# Side-chain swaps in a minibinder for a phi13 family phage major tail protein

The site considered here, on a major tail protein of the phi13 phage family, is made mostly of loops that mix aromatic, aliphatic, polar and charged residues. The chemical problem is to cover the nonpolar parts of such a surface while compensating any polar group that loses its water.

The target sequence, which may be one domain of the protein: MSETRLTWDDTGKRFYETGVKQTVLYPQDESGAYPKGVAWNGVTAITESPSGAESNPLYADDIKYLDLISAEEYGATIEAYTYPEEFGVCQGEKELVKGVSIGQQDRSAFGLSWRTVLGNDVKKDAYGYKLHLMYGGMAAPSEKGYESINDSPDAITMSWEVTTTPVSVTGGKPTAIITIDSTKTDATKLKALEDVLYGESAAARLPLPDEVATIMNAAG

The starting design, a minibinder of 66 residues: DSFFKGMSPYERLKYMNMKFLQEVNRIAQERGIWLSAEDMKAAFKYYLKHGATAEEVIELYIEQNQ

This is the structural model for those sequences.
């Protein structure tokens, strides 16, 4: 109605994004696929740490620049109380016998899916969520992550720094991240994607970006 | 046990606490249960206070959160 006049802080328009819910780990196989999902409970935060390369395009009126384009890099930090055994393998752990693990082995790449709560001042946390898909992650433990240790359970929080390798997507530059806003997408198509991500009739898996686009663009 | 040889008491406690939480996660996965960060924190506090197993904590969660 008021399409030409800007307004601020309207009731129902005070949005926030918080929390990390329903994190799933998808170890990558030798073919580059993510055929198996493992729930990762106890994740407290996933924070973007873009160390991103930047582009400097060449321009015509002083034609001496080549565009030195570095691929944009997506990075993240994962904080959690624990991790599933499959993530131990991704960070170089190997089980020799039941209950006994060794470290410093070769690391495996992995993908992730997680939700963040998308809320507003009216519906609070029931407004919606964003679904995040990350590809080609490689994790290293982060030493930095605690400044004070107390006697509480929070002192056991772990941290990993993740770098990514982008994956091909038709119609765009390679990417390591897809974000889907539940309030702006068809609920039936979103459920179809989530059935793949969380496992409904088949094991949970992470579809590559072109398959995600197919699911979210499917007719009917 | 020789596995703990060379670990300080703090390191042993931290390892045992990590393994409890990993087991909570494994059981939750098997049962199709999603635990929030608050749920995991509550489970851990209950474990520290009562010495409960991961199975016992999951059963209590199910009873309280049907």
């Amino acid at each position: 109605m008021s399409e030409t006049r800007l307004t601020w802080d309207d009731t129902g328009k005070r949005f926030y994004e918080t929390g990390v819910k329903q994190t799933v780990l998808y170890p990558q196989d030798e073919s580059g696929a993510y055929p198996k999902g493992v729930a990762w409970n106890g994740v407290t935060a996933i924070t973007e740490s873009p160390s991103g390369a930047e582009s400097n395009p060449l321009y015509a009126d002083d034609i001496k620049y080549l565009d030195l384009i570095s691929a944009e890099e997506y990075g993240a930090t994962i904080e959690a109380y624990t991790y599933p055994e499959e993530f131990g393998v991704c960070q170089g752990e190997k089980e020799l016998v039941k209950g006994v693990s060794i470290g410093q082995q070769d690391r495996s790449a992995f993908g992730l899916s997680w939700r963040t709560v998308l809320g507003n001042d009216v519906k609070k946390d029931a407004y919606g969520y964003k679904l995040h898909l990350m590809y080609g992650g490689m994790a290293a433990p982060s030493e930095k992550g605690y400044e004070s240790i107390n006697d509480s359970p929070d002192a056991i929080t772990m941290s990993w720094e993740v770098t990514t390798t982008p994956v091909s997507v038709t119609g765009g530059k390679p990417t390591a991240i897809i974000t889907i806003d539940s309030t702006k997408t068809d609920a039936t198509k979103l459920k179809a994607l989530e059935d793949v991500l969380y496992g409904e009739s088949a094991a949970a898996r992470l579809p590559l970006p072109d398959e995600v686009a197919t699911i979210m663009n499917a007719a009917g | 046990d020789s596995f703990f040889k060379g670990m300080s008491p703090y390191e042993r406690l931290k390892y045992m606490n990590m393994k409890f939480l990993q087991e909570v996660n494994r059981i939750a996965q098997e049962r199709g249960i999603w635990l929030s960060a608050e749920d995991m924190k509550a489970a851990f506090k209950y474990y520290l206070k009562h010495g409960a197993t991961a199975e016992e904590v999951i059963e209590l969660y199910i009873e309280q959160n049907q």

Every structure, and the effect of every swap, is computed rather than measured. Each candidate is made from the best design so far, called the reference, and compared with it.

## 1. K to Q at position 14

With K to Q at position 14, predicted binding is worse than for the reference, here the starting design. The swap removes a positive charge from the binder's first helix. Neither design can be placed reliably on the target, so no contact explains the loss.

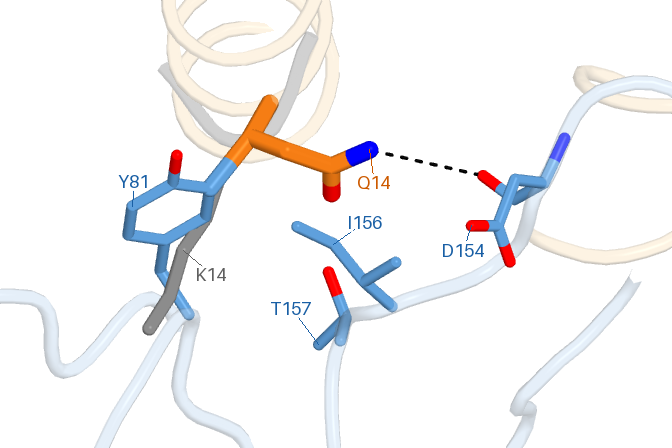
K to Q at position 14 near target Y81, D154, I156 and T157, with the old binder laid onto the new pose (old side chain gray, new orange, target residues blue). Each close-up shows one of several predicted models, with close polar atoms joined by dashes; the description keeps to bonds found in a majority of the models.

## 2. M to K at position 40

Modelled against the target, M to K at position 40 gives a loss in affinity. A flexible nonpolar side chain in the second helix becomes charged, and the binder's placement remains uncertain.

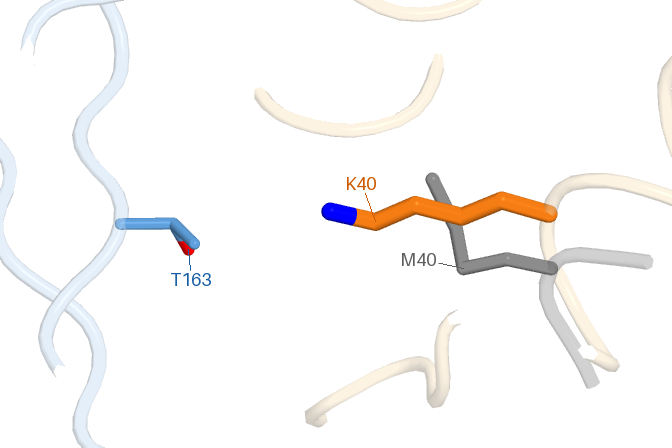
M to K at position 40 near target T163, with the old binder laid onto the new pose.

## 3. N to R at position 25

For N to R at position 25, the predicted strength of binding shrinks. A short amide in the first helix gives way to a long cation, with no trustworthy geometry to show why this hurts.

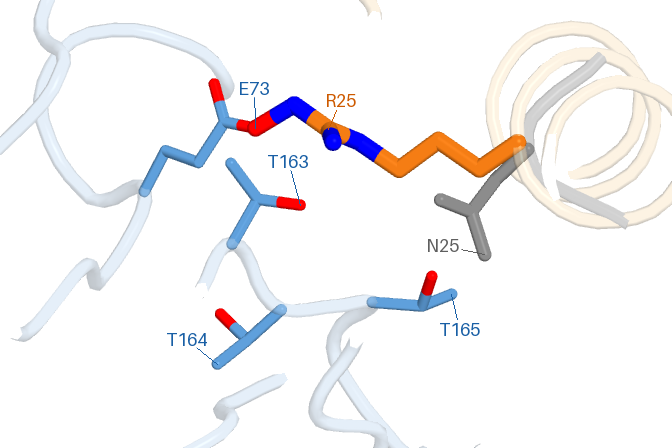
N to R at position 25 near target E73, T163, T164 and T165, with the old binder overlaid on the new pose.

## 4. L to Q at position 21

By the model's reckoning, L to Q at position 21 makes a weaker binder than the reference. Losing hydrophobic surface on the first helix may be the cost, although neither complex is defined well enough to tell.

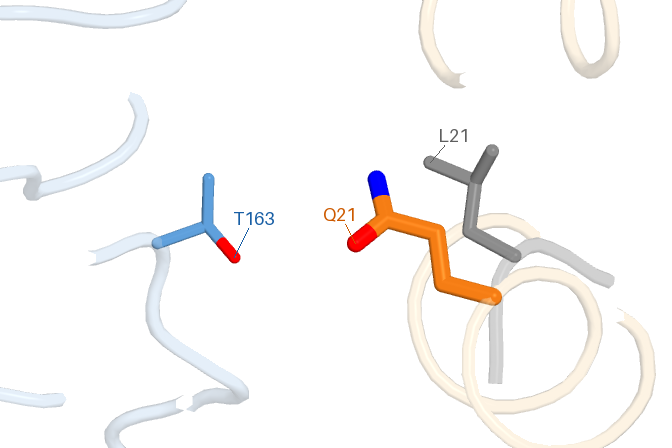
L to Q at position 21 near target T163, with the old binder laid onto the new pose.

## 5. E to K at position 38

With E to K at position 38 applied, binding is predicted to be reduced. This charge reversal in the second helix leaves the docking unresolved, and the cause is unknown.

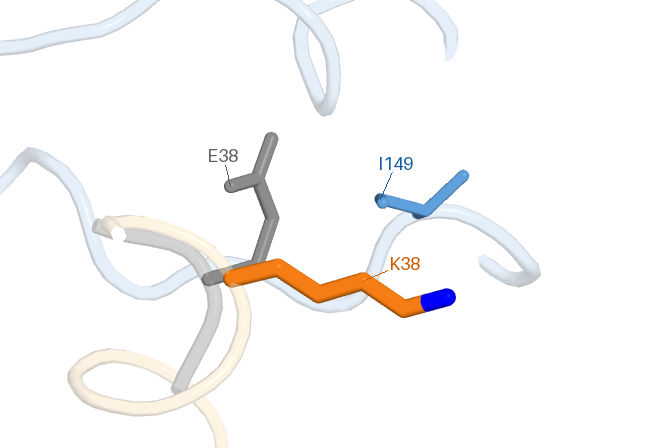
E to K at position 38 near target I149, with the old binder overlaid on the new pose.

## 6. L to E at position 21

If L to E at position 21 is applied, binding is expected to go down. There are again no dependable contacts to read. Both a neutral amide and an acid now fare worse than leucine, which suggests a preference for a nonpolar side chain.

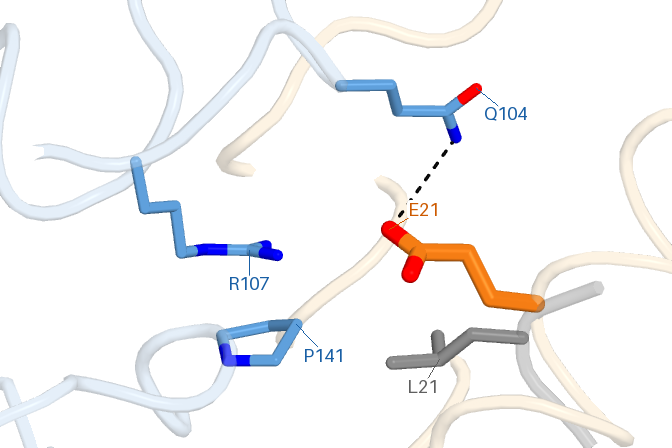
L to E at position 21 near target Q104, R107 and P141, with the old binder laid onto the new pose.

## 7. W to L at position 34

Set against the reference, W to L at position 34 is predicted to bind worse. The loop between the binder's first two helices loses a broad aromatic ring, and perhaps useful packing surface, but neither design has a settled position. The starting design remains the reference.

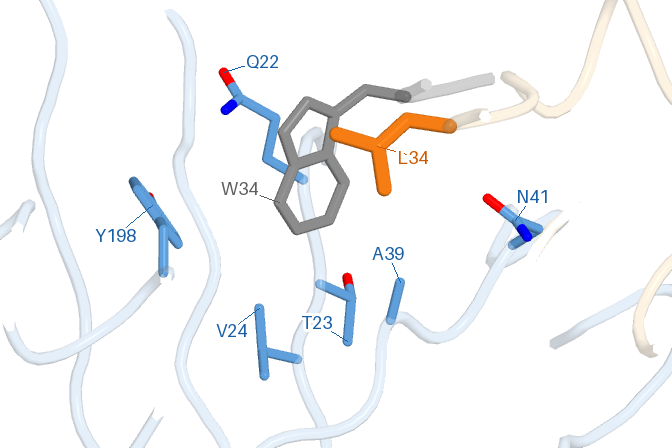
W to L at position 34, with target Q22, T23, V24, A39, N41 and Y198.

## 8. K to R at position 41

Modelled against the target, K to R at position 41 gives a large gain in affinity. The binder now takes a well-defined position, in which its R41, on the second helix, lies against target Y81 and hydrogen-bonds to it.

Lysine and arginine carry the same charge, so the benefit plausibly comes from shape: the flat guanidinium group offers a tyrosine more surface and more hydrogen-bonding options than an amine does. This candidate becomes the reference.

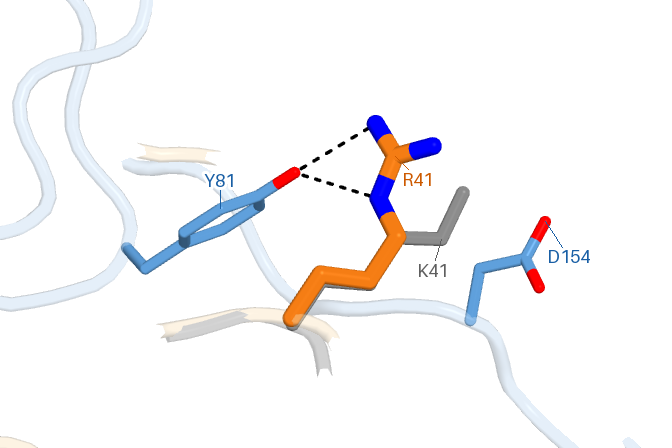
K to R at position 41, with target Y81 and D154.

## 9. N to Y at position 25

For N to Y at position 25, the computed strength of binding shrinks sharply. In the reference, binder N25 hydrogen-bonds to the backbone of target A39 and N41, and also bonds to and rests against the N41 side chain. With tyrosine, the complex loses its definition. A compact amide can both donate and accept hydrogen bonds at close range, which a bulky phenol probably cannot do in the same space.

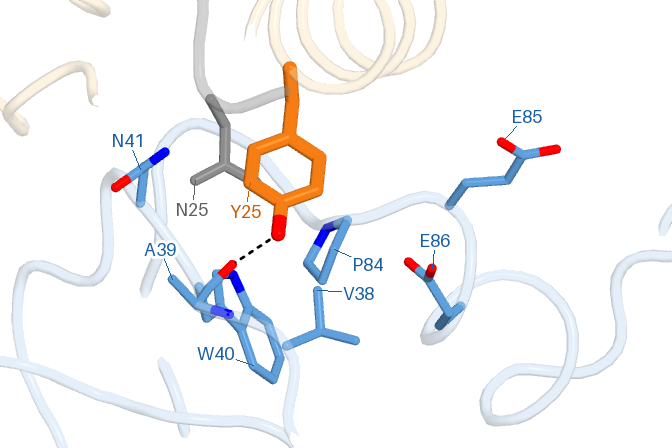
N to Y at position 25, with target V38, A39, W40, N41 and E85 among the residues shown.

## 10. F to L at position 44

By the model's reckoning, F to L at position 44 makes a stronger binder than the reference. Binder F44, on the second helix, sits against target A155, whereas leucine only grazes target D154. Binder L13 also loses its contact with target I149. These changes do not explain the gain. The swap is carried forward alongside binder R41.

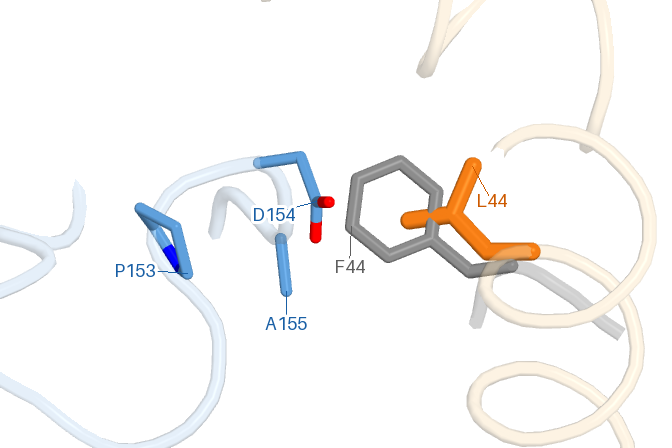
F to L at position 44, with target P153, D154 and A155.

## 11. K to Y at position 14

With K to Y at position 14 applied, predicted binding is greatly reduced. Binder K14 lies along target I156 in the reference, while the candidate has no reliable placement. Lysine combines a slender, flexible hydrocarbon stem with a charged tip, and losing either could underlie the result.

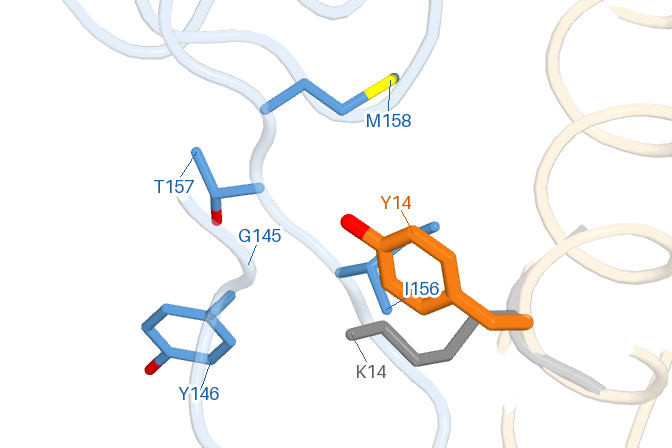
K to Y at position 14 near target G145, Y146, I156 and M158, with the candidate laid onto the earlier design's pose.

## 12. L to K at position 35 and M to V at position 40

If L to K at position 35 and M to V at position 40 are applied together, binding is expected to stay about flat. In the binder's loop, K35 keeps leucine's packing and backbone hydrogen bond with target N41, a bond that needs no particular side chain. Binder V40 retains methionine's contacts with target N41 and G42 and adds Y81.

Elsewhere, binder N17 gains a hydrogen bond to the backbone of target P153, and binder R41 gains packing and a salt bridge with target D154. The extra contacts bring no net advantage, and neither swap is kept.

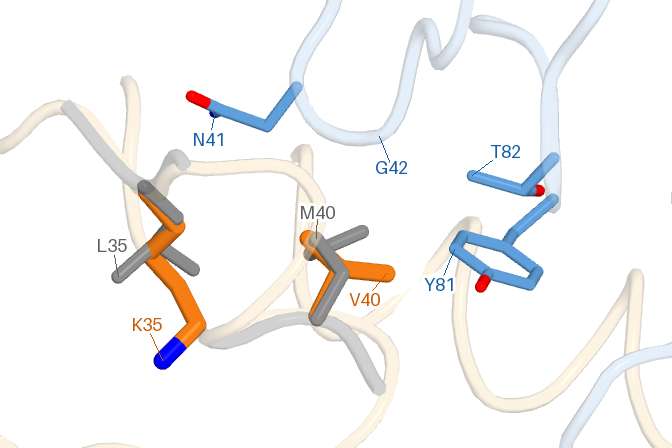
M to V at position 40 and L to K at position 35, with target N41, G42, Y81 and T82.

## 13. L to F at position 21

Set against the reference, L to F at position 21 is predicted to bind far worse. Binder L21 nestles against target Y81 and T82, and with phenylalanine the docking becomes uncertain. Glutamine and glutamate also lose at this position in the starting design, so the likely requirement is both nonpolar character and a size and shape close to leucine's.

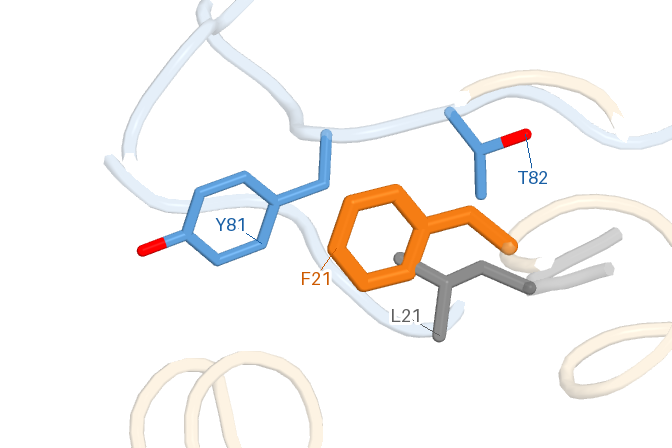
L to F at position 21, with target Y81 and T82.

## 14. F to Y at position 3 and R to L at position 41

Modelled against the target, F to Y at position 3 with R to L at position 41 gives a gain in affinity. Position 3, in a binder loop, makes no lasting target contact before or after. Binder R41 still rests on target Y81 in the current reference, though without its earlier hydrogen bond. Leucine keeps that packing and also reaches target A155.

The results for lysine, arginine and leucine together suggest that covering target Y81 matters more than charge. Neither swap is tested alone, however, so the credit cannot be divided. Both enter the reference.

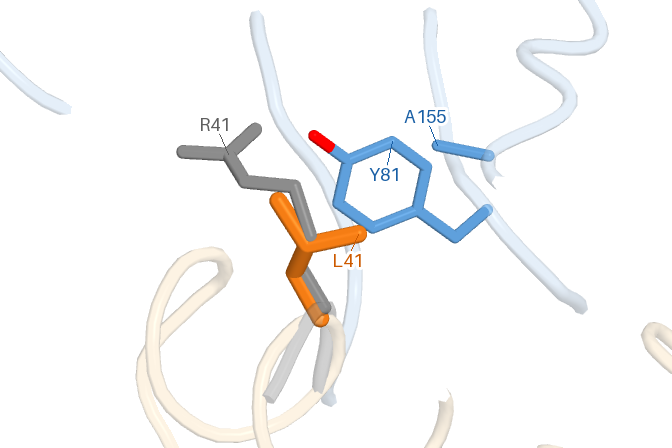
R to L at position 41, with target Y81 and A155.

## 15. K to Q at position 14 and A to P at position 37

For K to Q at position 14 with A to P at position 37, the predicted strength of binding falls steeply. Binder K14 now touches target G145 and I156 and forms a salt bridge with E147, while binder A37, in the second helix, meets target T44. The candidate cannot be positioned with confidence.

Glutamine cannot form the salt bridge, and proline removes a backbone hydrogen-bond donor and constrains the helix. The glutamine swap is also unfavorable alone in the starting design, but here either change or both could be responsible.

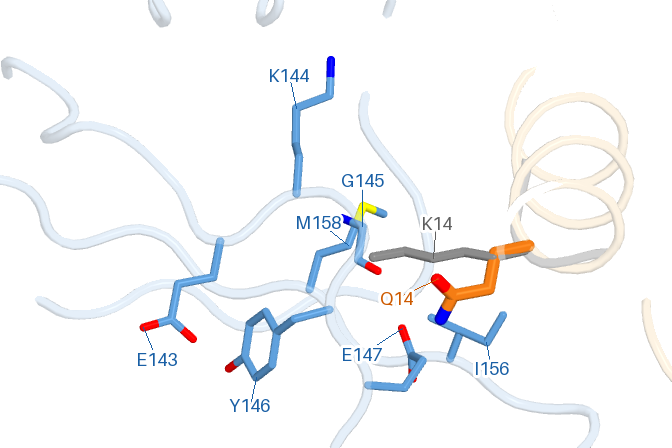
K to Q at position 14 near target G145, E147 and I156, with the candidate laid onto the earlier design's pose.

## 16. Q to N at position 22

By the model's reckoning, Q to N at position 22 makes a much weaker binder than the reference. Both versions of this first-helix residue hydrogen-bond through their own backbone to target T82, and both bond to the backbone of target Y83. The shorter asparagine, however, loses glutamine's packing against target E85, and binder M18 loses contact with target Y83. Keeping the bonds with one less methylene may pull the helix away from its best fit.

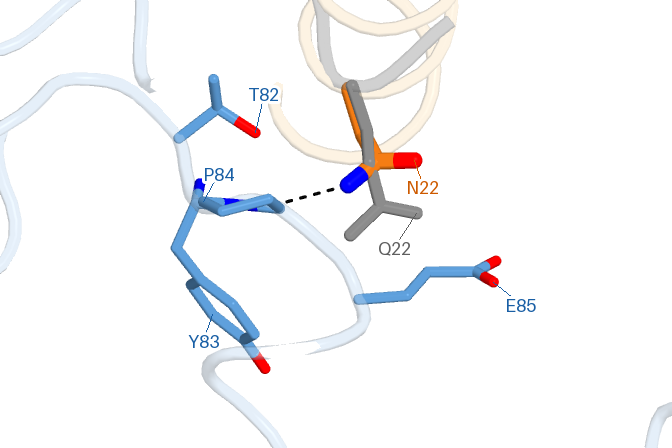
Q to N at position 22, with target T82, Y83, P84 and E85.

## 17. M to L at position 18 and M to Y at position 40

With M to L at position 18 and M to Y at position 40 applied, computed binding is greatly reduced. Binder M18, on the first helix, fits against target T82, Y83 and M158, and its backbone hydrogen-bonds to T82. Binder M40 covers target N41 and G42. After the swaps, no dependable complex emerges. Branched leucine or bulky tyrosine may fit less readily than flexible methionine, but their effects cannot be separated.

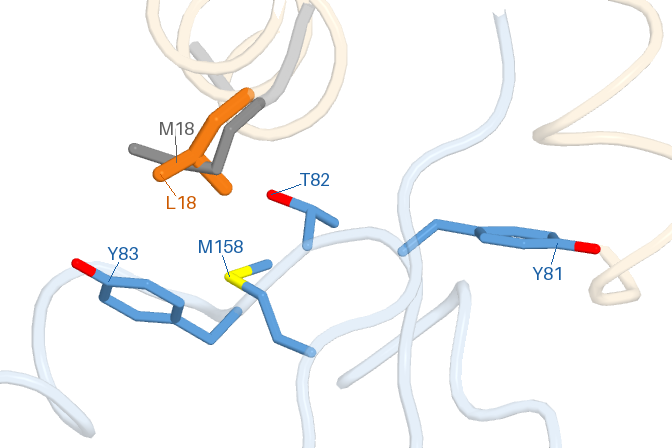
M to L at position 18 near target Y81, T82, Y83 and M158, with the candidate laid onto the earlier design's pose.

## The final design and what the target wants

The best design is candidate 14: DSYFKGMSPYERLKYMNMKFLQEVNRIAQERGIWLSAEDMLAALKYYLKHGATAEEVIELYIEQNQ

It differs from the start by F to Y at position 3, K to L at position 41 and F to L at position 44. It is predicted to bind far better, through a confidently modelled interface.

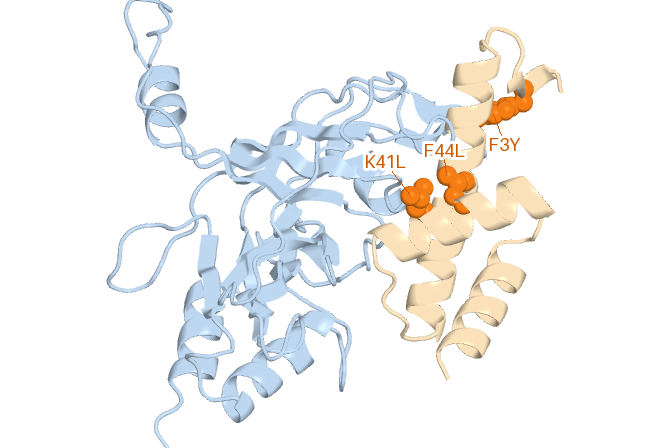
The final complex, with the target pale blue, the binder pale orange and side chains that differ from the start as orange spheres.

The predictions favor a first helix with closely fitted side chains. Binder K14 supplies a flexible cation beside target I156 and E147, while binder M18 and L21 provide nonpolar packing around target Y81, T82 and Y83. Amides engage the target's loop backbone, with the longer glutamine preferred at binder position 22 and compact asparagine at 25. Binder N17 and Q29 also bond to target backbone, although neither is varied.

In the connecting loop, the predictions favor a broad aromatic, binder W34, over target Q22, V24, A39 and Y198, while binder position 35 holds target N41 through its backbone. On the second helix they favor moderately sized nonpolar residues, with binder L41 against target Y81 and A155, and binder L44 also against A155. Binder position 40 accepts methionine or, alongside K35, valine.

The changes to avoid, by these predictions, are aromatic rings at binder positions 14, 21 and 25, polar residues at 21, loss of lysine at 14 and a shortened amide at 22.